# Redesigning a nanobody against a DUF721 protein

The target was a DUF721 domain-containing protein from Bacteroidota.

Target sequence: MRRKNTQRLAEVLDEVLKNQQLRGKLNETAAIRLWPEVVGKALAEHTDNLYFKHSVLHVHVKSAIIRNELMLIRPQLLKRLNEKIGSQAVKNIMLH

Starting nanobody, numbered sequentially along the chain: EVQLVESGGGLVQAGGSLRLSCVASGITSDEFGLAWYRQPPGNERDWVATIWGEYVLEADSVKGRFTVSRDNAKNTLYLQMNSLEPEDTATYYCWDLNHAIWGQGTLVTVSS

Structure prediction before any mutation:
């Protein structure tokens, strides 16, 4: 059976979407891996349970004072993290 | 082992100036973050200023009067306090963001 032009277009679109989803997941994984380099190894030990939801990196911090300090520097954390990833993959950081 | 030692506190008249220092020993990273907090008598500890990398942020209550800076070669954080007011009276603490460690504090008393 011959494939129609609409079937070939759909296959190309599926491949593009798959590559974009894969790139997105790789960027999210990179962000979590790079977190200790961004905040420093010692500070990273006070953070845990990192995950993504809708391009927002969620970080859990037990200490209220550390959480408040991270909130104060959040714009620079976001900037540094995306710079190390090489893309604007992280839209925001949410501290819990 | 990381240690923070504050100095430079004392008695000063309103309108005066004072420079606080915080020497951080045992830190070797270019990416360290340091902050100033203050605890007025009978009150909780309030944030004053933070320096992290090249990023500097100061509390609104001290903007234009206090300047935070650091000397990476000496691992020293400074707080230049100008136009001091009696409400600036507090024990000033240095905080190491990366190691979650406080200094012992230095007392600043501003008299009218």
């Amino acid at each position: 059976m011959r494939r129609k032009n609409t079937q070939r277009l759909a296959e190309v679109l599926d491949e593009v979407l798959k590559n974009q989803q894969l790139r997105g997941k790789l960027n999210e994984t990179a962000a979590i891996r790079l977190w200790p380099e961004v905040v420093g190894k010692a500070l990273a030990e006070h953070t845990d349970n990192l995950y993504f939801k809708h391009s927002v990196l969620h970080v859990h911090v037990k200490s209220a004072i550390i959480r408040n300090e991270l909130m104060l520097i959040r714009p620079q954390l976001l900037k540094r993290l995306n710079e190390k990833i090489g893309s604007q993959a992280v839209k925001n950081i949410m501290l819990h | 082992e990381v240690q923070l030692v504050e100095s430079g506190g004392g008695l000063v008249q309103a309108g005066g100036s004072l420079r606080l220092s915080c020497v951080a020993s045992g830190i070797t990273s270019d990416e360290f973050g340091l902050a100033w907090y203050r605890q007025p008598p009978g009150n909780e500890r309030d944030w004053v200023a933070t320096i992290w990398g090249e990023y500097v942020l100061e509390a609104d209550s001290v903007k234009g009067r206090f300047t935070v800076s650091r000397d990476n070669a000496k691992n020293t954080l400074y707080l230049q306090m100008n136009s001091l007011e009696p409400e600036d009276t507090a024990t000033y603490y240095c905080w190491d963001l990366n190691h979650a460690i406080w200094g012992q504090g230095t007392l600043v008393t501003v008299s009218s």

Every effect reported here rests on how a predicted interface was rated, so structures and outcomes alike were computed rather than measured.

## Y55R + L97F + N98D

The first candidate altered two nanobody loops. In CDR2, Tyr55 lay against the target's Ile73 and Gln76. In CDR3, Leu97 touched target Leu43 and Glu69, while Asn98 hydrogen-bonded to the target backbone at Val39 and Leu43.

Predicted binding was greatly reduced, and the starting design remained the incumbent. No reliable pose emerged, though placing new charges near hydrophobic target residues may have been costly.

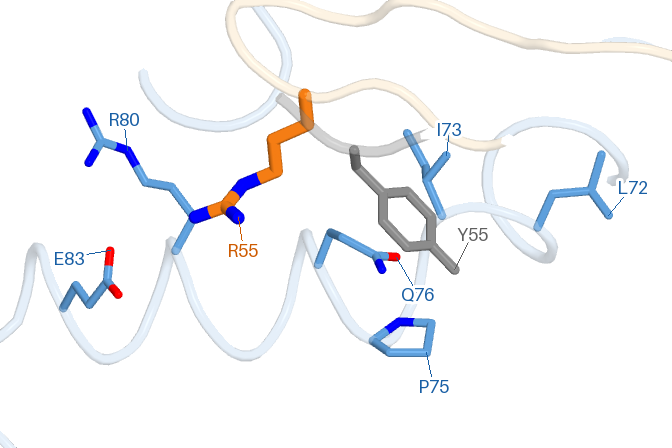
Y55R near target Ile73, Gln76 and Arg80, with the old side chain in gray, the new one in orange and target residues in blue. Only one of the repeated predictions is pictured each time, with dashes for its possible hydrogen bonds; only those that persist from model to model count as bonds in the text.

## E31S + A35L + Y55Q

In CDR1, Glu31 formed a salt bridge with target Arg80, and Ala35 just grazed target Glu69. They became serine and leucine, while glutamine replaced Tyr55 beside target Ile73 and Gln76.

This candidate ranked far lower and was dropped. Its placement was uncertain, so the removal of a charge partner for Arg80 and crowding at position 35 were only possible explanations.

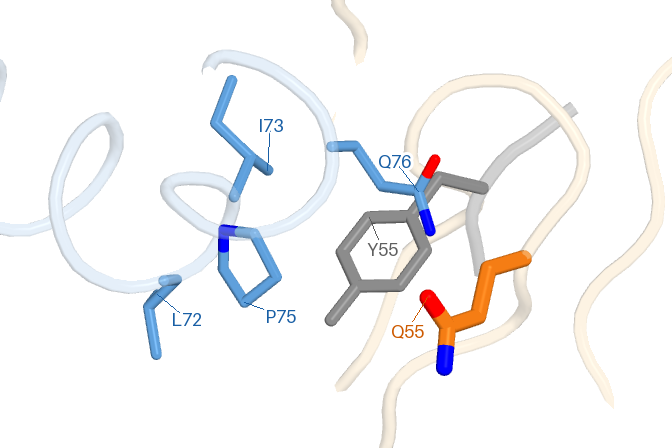
Y55Q laid onto the incumbent's pose, near target Ile73 and Gln76.

## T50L + Y55D

Leucine replaced Thr50, a CDR2 residue that hydrogen-bonded to target Glu69. Aspartate took the place of the Tyr55 ring that rested on target Ile73 and Gln76.

The result was expected to be a much weaker binder, with no dependable complex to inspect. A leucine side chain cannot donate a hydrogen bond, which may have left the target's carboxylate short of a partner.

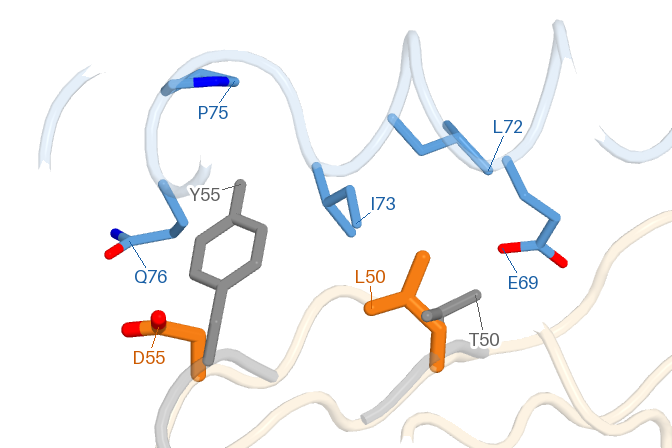
Y55D and T50L overlaid on the incumbent's pose, with target Glu69, Leu72, Ile73 and Gln76.

## Y55D + H99N

The same replacement of Tyr55, next to target Ile73 and Gln76, was now paired with asparagine at His99, a CDR3 residue that leaned on target Ala42.

The pair was predicted to be strongly deleterious, leaving the starting design in place. The nanobody could not be positioned with confidence, and the contacts offered no clear explanation.

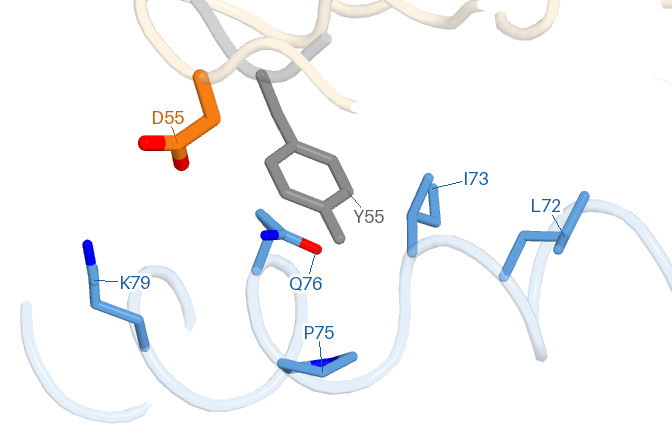
Y55D beside target Ile73, Gln76 and Lys79.

## Y55F + L57N + W95H

Here the nanobody's Tyr55 lost its hydroxyl near target Ile73 and Gln76. More polar residues replaced Leu57 of CDR2, which touched target Leu72, and Trp95 of CDR3, which met target Ile65 and Glu69.

This candidate ranked lower and was set aside. Its binding mode was unresolved, but poorer hydrophobic coverage of the target's Leu72 and Ile65 was a plausible cause.

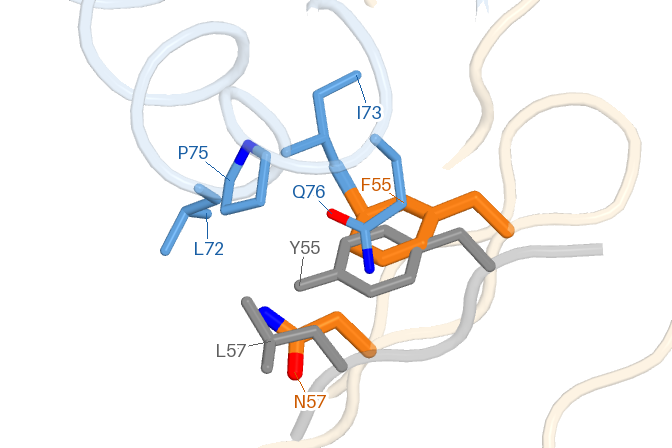
Y55F and L57N with target Leu72, Ile73 and Gln76.

## L57Y + N98F + A100V

Three nanobody side chains grew larger. Leu57 had rested on target Leu72, Asn98 had bonded to the target backbone at Val39 and Leu43, and Ala100 in CDR3 had scarcely reached target His46 and Ile66.

Predicted binding was improved, and this candidate became the incumbent. Tyr57 kept target Leu72, reached Ile73 and hydrogen-bonded to Gln76. Phe98 gave up the bond to target Val39 but retained the backbone-to-backbone bond with Leu43, settling its ring against Val39, Leu43 and Ile73. Val100 contacted target Leu43, His46 and Ile66.

Elsewhere in the nanobody, Trp95 and Leu97 picked up target Ile66, while Tyr55 lost target Ile73 and Trp95 lost target Glu69. Fuller burial of hydrophobic helix surfaces probably helped, although no single mutation could be credited.

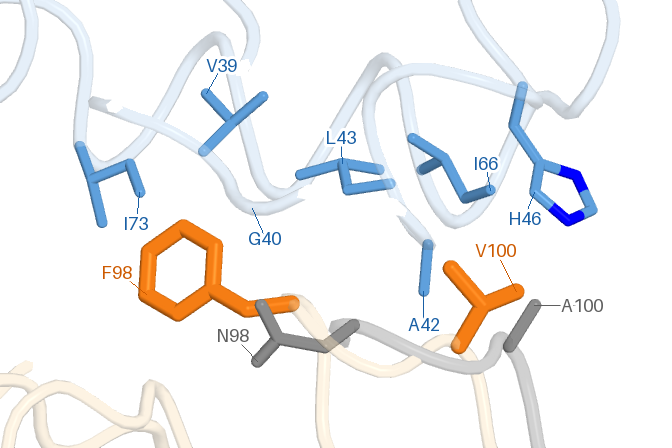
N98F and A100V among target Val39, Leu43, His46, Ile66 and Ile73.

## L97F + F98E

Two CDR3 neighbors changed next. Leu97, nestled against target Leu43, Ile66 and Glu69, became phenylalanine. Phe98, which covered target Val39, Leu43 and Ile73, became glutamate.

Together they were expected to reduce affinity sharply, and neither was kept. No convincing pose was found. A carboxylate would suit that oily patch poorly, and the larger ring at 97 may also have been hard to fit.

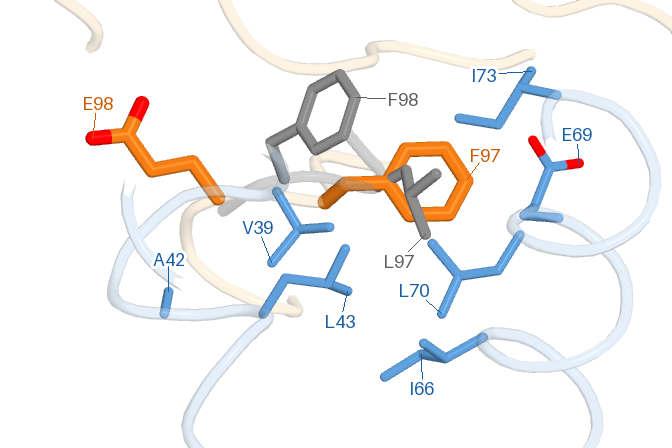
L97F and F98E near target Val39, Leu43, Ile66, Glu69 and Ile73.

## G53E + Y55D

This candidate put two acidic residues into CDR2. Gly53 had no consistent contact with the target, and Tyr55 by now rested only on target Gln76.

The combination was predicted to be beneficial and was carried forward. Glu53 formed a salt bridge with target Arg80 and Asp55 hydrogen-bonded to target Gln76, although Tyr57 slipped off target Ile73. The acids likely complemented this polar, positively charged stretch of helix.

Y55D had already appeared in two much lower-ranked candidates. Its effect may depend on the surrounding interface, or its earlier companions may have caused those losses.

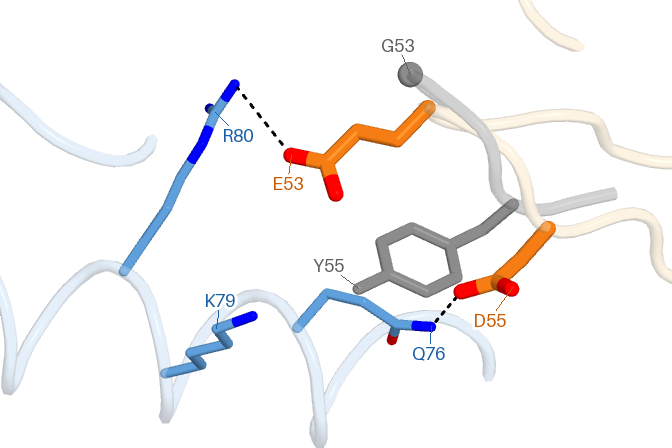
Y55D and G53E with target Gln76, Lys79 and Arg80.

## W52F + V56T + E58Y

Still in CDR2, a smaller aromatic replaced Trp52, which lay across target Ile73, Gln76 and Arg80. The nanobody's Val56 and Glu58, neither in regular contact with the target, changed too.

The candidate ranked higher and took over as incumbent. Phe52 held the same target partners, Thr56 and Tyr58 made no lasting contacts, and Glu53 now also touched target Gln76. The smaller ring may have let the loop settle, but the contacts did not clearly explain the gain.

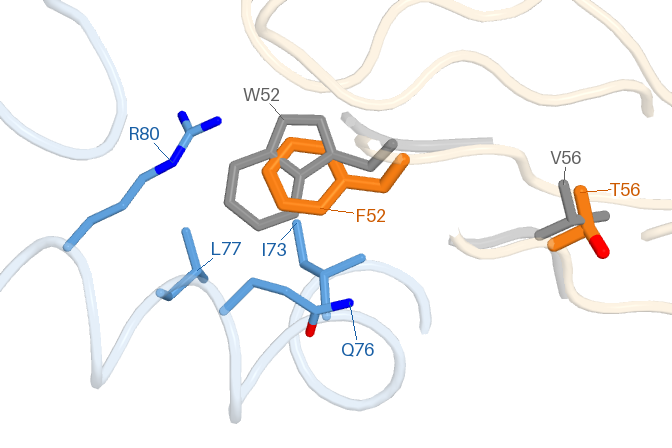
W52F and V56T, shown with target Ile73, Gln76, Leu77 and Arg80.

## T50Q + Y57D + F98L

All three mutated residues were well engaged. Thr50 bonded to target Glu69, while Tyr57 lay on target Leu72 and hydrogen-bonded to its backbone and to Gln76. Phe98 touched target Val39, Leu43, Ile73 and, in this incumbent, Leu77.

Predicted binding fell steeply, so the incumbent stood. There was no trustworthy structure, but removing two aromatic rings could have stripped away much of the packing.

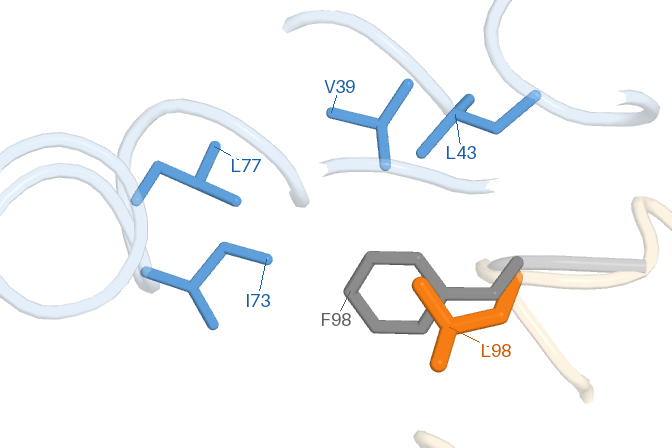
F98L beside target Val39, Leu43, Ile73 and Leu77.

## A35H + F98M

Histidine replaced the nanobody's Ala35, which only brushed target Glu69. Flexible methionine replaced Phe98 at the target patch formed by Val39, Leu43, Ile73 and Leu77.

This candidate was expected to be a far weaker binder and was discarded. With the pose in doubt, the cause stayed open: position 35 may have little spare room, or methionine may fill the patch less well than a flat ring.

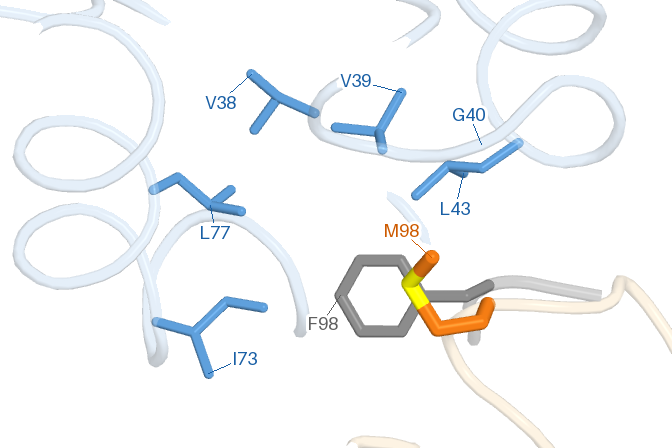
F98M superimposed on the incumbent's pose, near target Val39, Leu43, Ile73 and Leu77.

## F52Y + F98I

The nanobody's Phe52, lying against target Ile73, Gln76 and Arg80, gained a hydroxyl. Phe98 became isoleucine beside target Val39, Leu43, Ile73 and Leu77.

The pair ranked far below the incumbent, but this time the complex could be interpreted. Tyr52 still touched target Ile73 and Gln76, and traded packing against Arg80 for a hydrogen bond. Ile98 kept the backbone bond to target Leu43 but lost all the ring's packing. That loss seemed the likelier cause, suggesting that position 98 needs reach and shape as well as hydrophobicity.

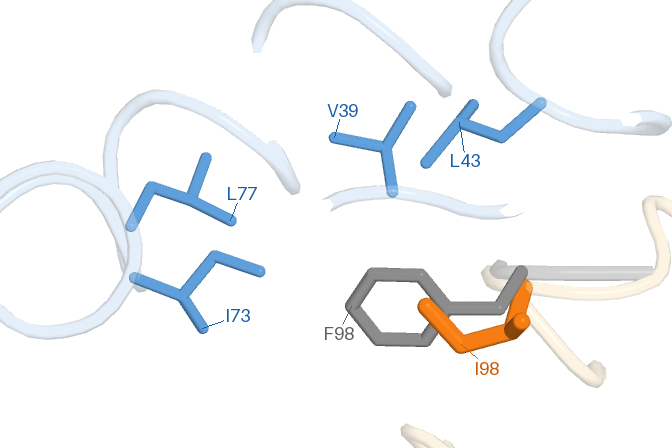
F98I with target Val39, Leu43, Ile73 and Leu77.

## W95F + H99N

Two CDR3 side chains shrank. Trp95 had been in contact with target Ile65 and Ile66, while His99 had only skimmed target Ala42.

These mutations were expected to enhance affinity, and both joined the incumbent. Phe95 kept target Ile65 and exchanged Ile66 for Glu69, Asn99 stayed at the fringe of target Ala42, and Thr50 gained contact with target Leu72. A more compact ring might have allowed a closer fit, though the two mutations were not tested separately here.

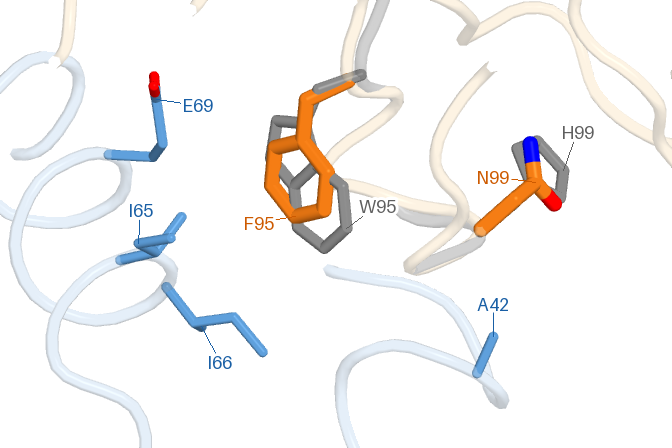
W95F and H99N near target Ala42, Ile65, Ile66 and Glu69.

## L97P + N99P + V100Y

Prolines replaced the nanobody's Leu97, which touched target Leu43, Ile66 and Glu69, and Asn99, which grazed target Ala42. Tyrosine replaced Val100 against target Leu43 and His46.

The set was predicted to be highly deleterious and went no further. No well-defined complex appeared. Proline restricts the backbone and lacks an amide hydrogen, so two of them may have distorted CDR3 around Phe98, and the tyrosine may have been too bulky.

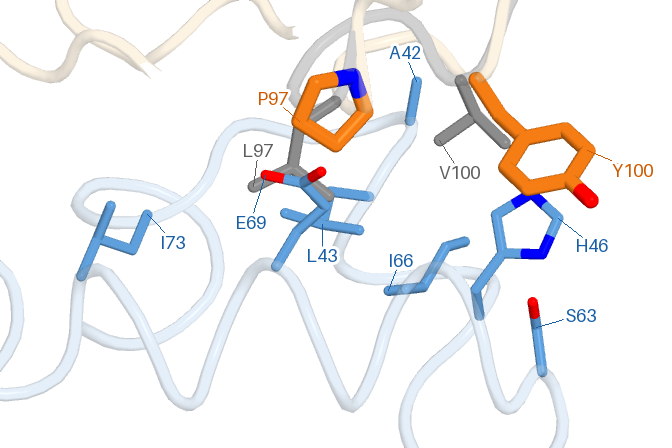
V100Y and L97P among target Leu43, His46, Ile66 and Glu69.

## T50Y + V100Q

The nanobody's Thr50, which bonded to target Glu69 and touched Leu72, became tyrosine. Val100, sitting against target Leu43 and His46, became glutamine.

Predicted binding was much reduced, and the incumbent was retained. The geometry was too uncertain to read, but both mutations put longer side chains where small, branched ones had appeared to fit.

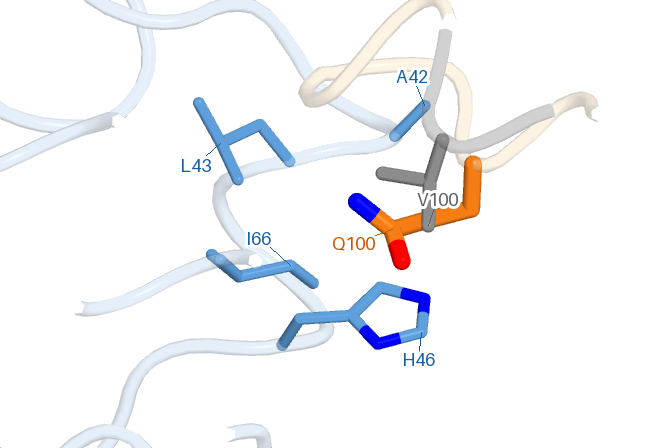
V100Q placed onto the incumbent's pose, with target Ala42, Leu43, His46 and Ile66.

## F95L + V100K

In CDR3, leucine replaced the Phe95 ring that met target Ile65 and Glu69. Lysine replaced Val100 next to target Leu43 and His46.

A large drop in affinity was predicted, and neither mutation was adopted. The candidate lacked a reliable pose. A charge beside the target's Leu43 could have been unfavorable, as could losing the flat packing surface at position 95.

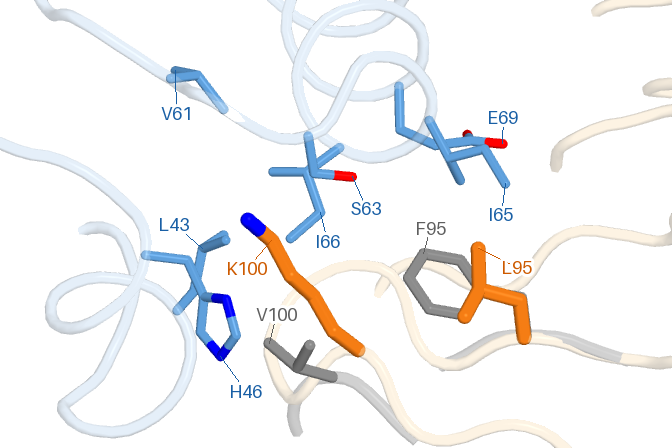
V100K and F95L mapped onto the incumbent's pose, near target Leu43, His46, Ile65 and Glu69.

## The final design

The best design was the incumbent established by W95F + H99N. It carried W52F + G53E + Y55D + V56T + L57Y + E58Y + W95F + N98F + H99N + A100V, ranked far higher than the starting nanobody and had a confidently predicted interface.

Final sequence: EVQLVESGGGLVQAGGSLRLSCVASGITSDEFGLAWYRQPPGNERDWVATIFEEDTYYADSVKGRFTVSRDNAKNTLYLQMNSLEPEDTATYYCFDLFNVIWGQGTLVTVSS

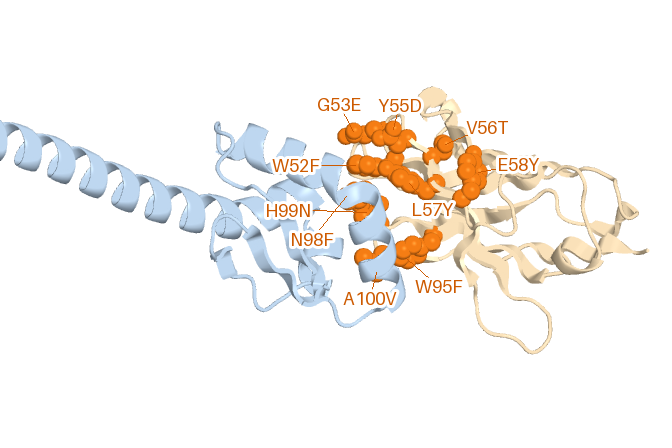
The final complex, with the target in pale blue, the nanobody in pale orange and side chains that differ from the start as orange spheres.

## What this target wants from a binder

The predictions favored a hydrophobic CDR3 face. Phe98 covered target Val39, Leu43 and Ile73, and every candidate that replaced it ranked far lower, though each carried other mutations too. Leu97 and Val100 supplied aliphatic packing around target Leu43, while Phe95 joined framework Tyr37 and Trp102 against target Ile65.

In CDR2, the favored pattern mixed rings with acids. Phe52 lay along target Ile73, Gln76 and Arg80, and Tyr57 shared target Leu72 with framework Trp47. Asp55 and Tyr57 hydrogen-bonded to target Gln76, while Glu53 and CDR1's Glu31 paired with target Arg80. The hydroxyl-bearing Thr50 and Tyr37 gave target Glu69 its hydrogen bonds.

The predictions disfavored candidates with larger residues at nanobody positions 35 or 50, charges at 98 or 100, long side chains at 100, or prolines in CDR3. Because mutations always came in groups, these were patterns rather than isolated effects. Context mattered as well: Y55D + H99N ranked far lower on the starting nanobody, yet both mutations ended up in the best design.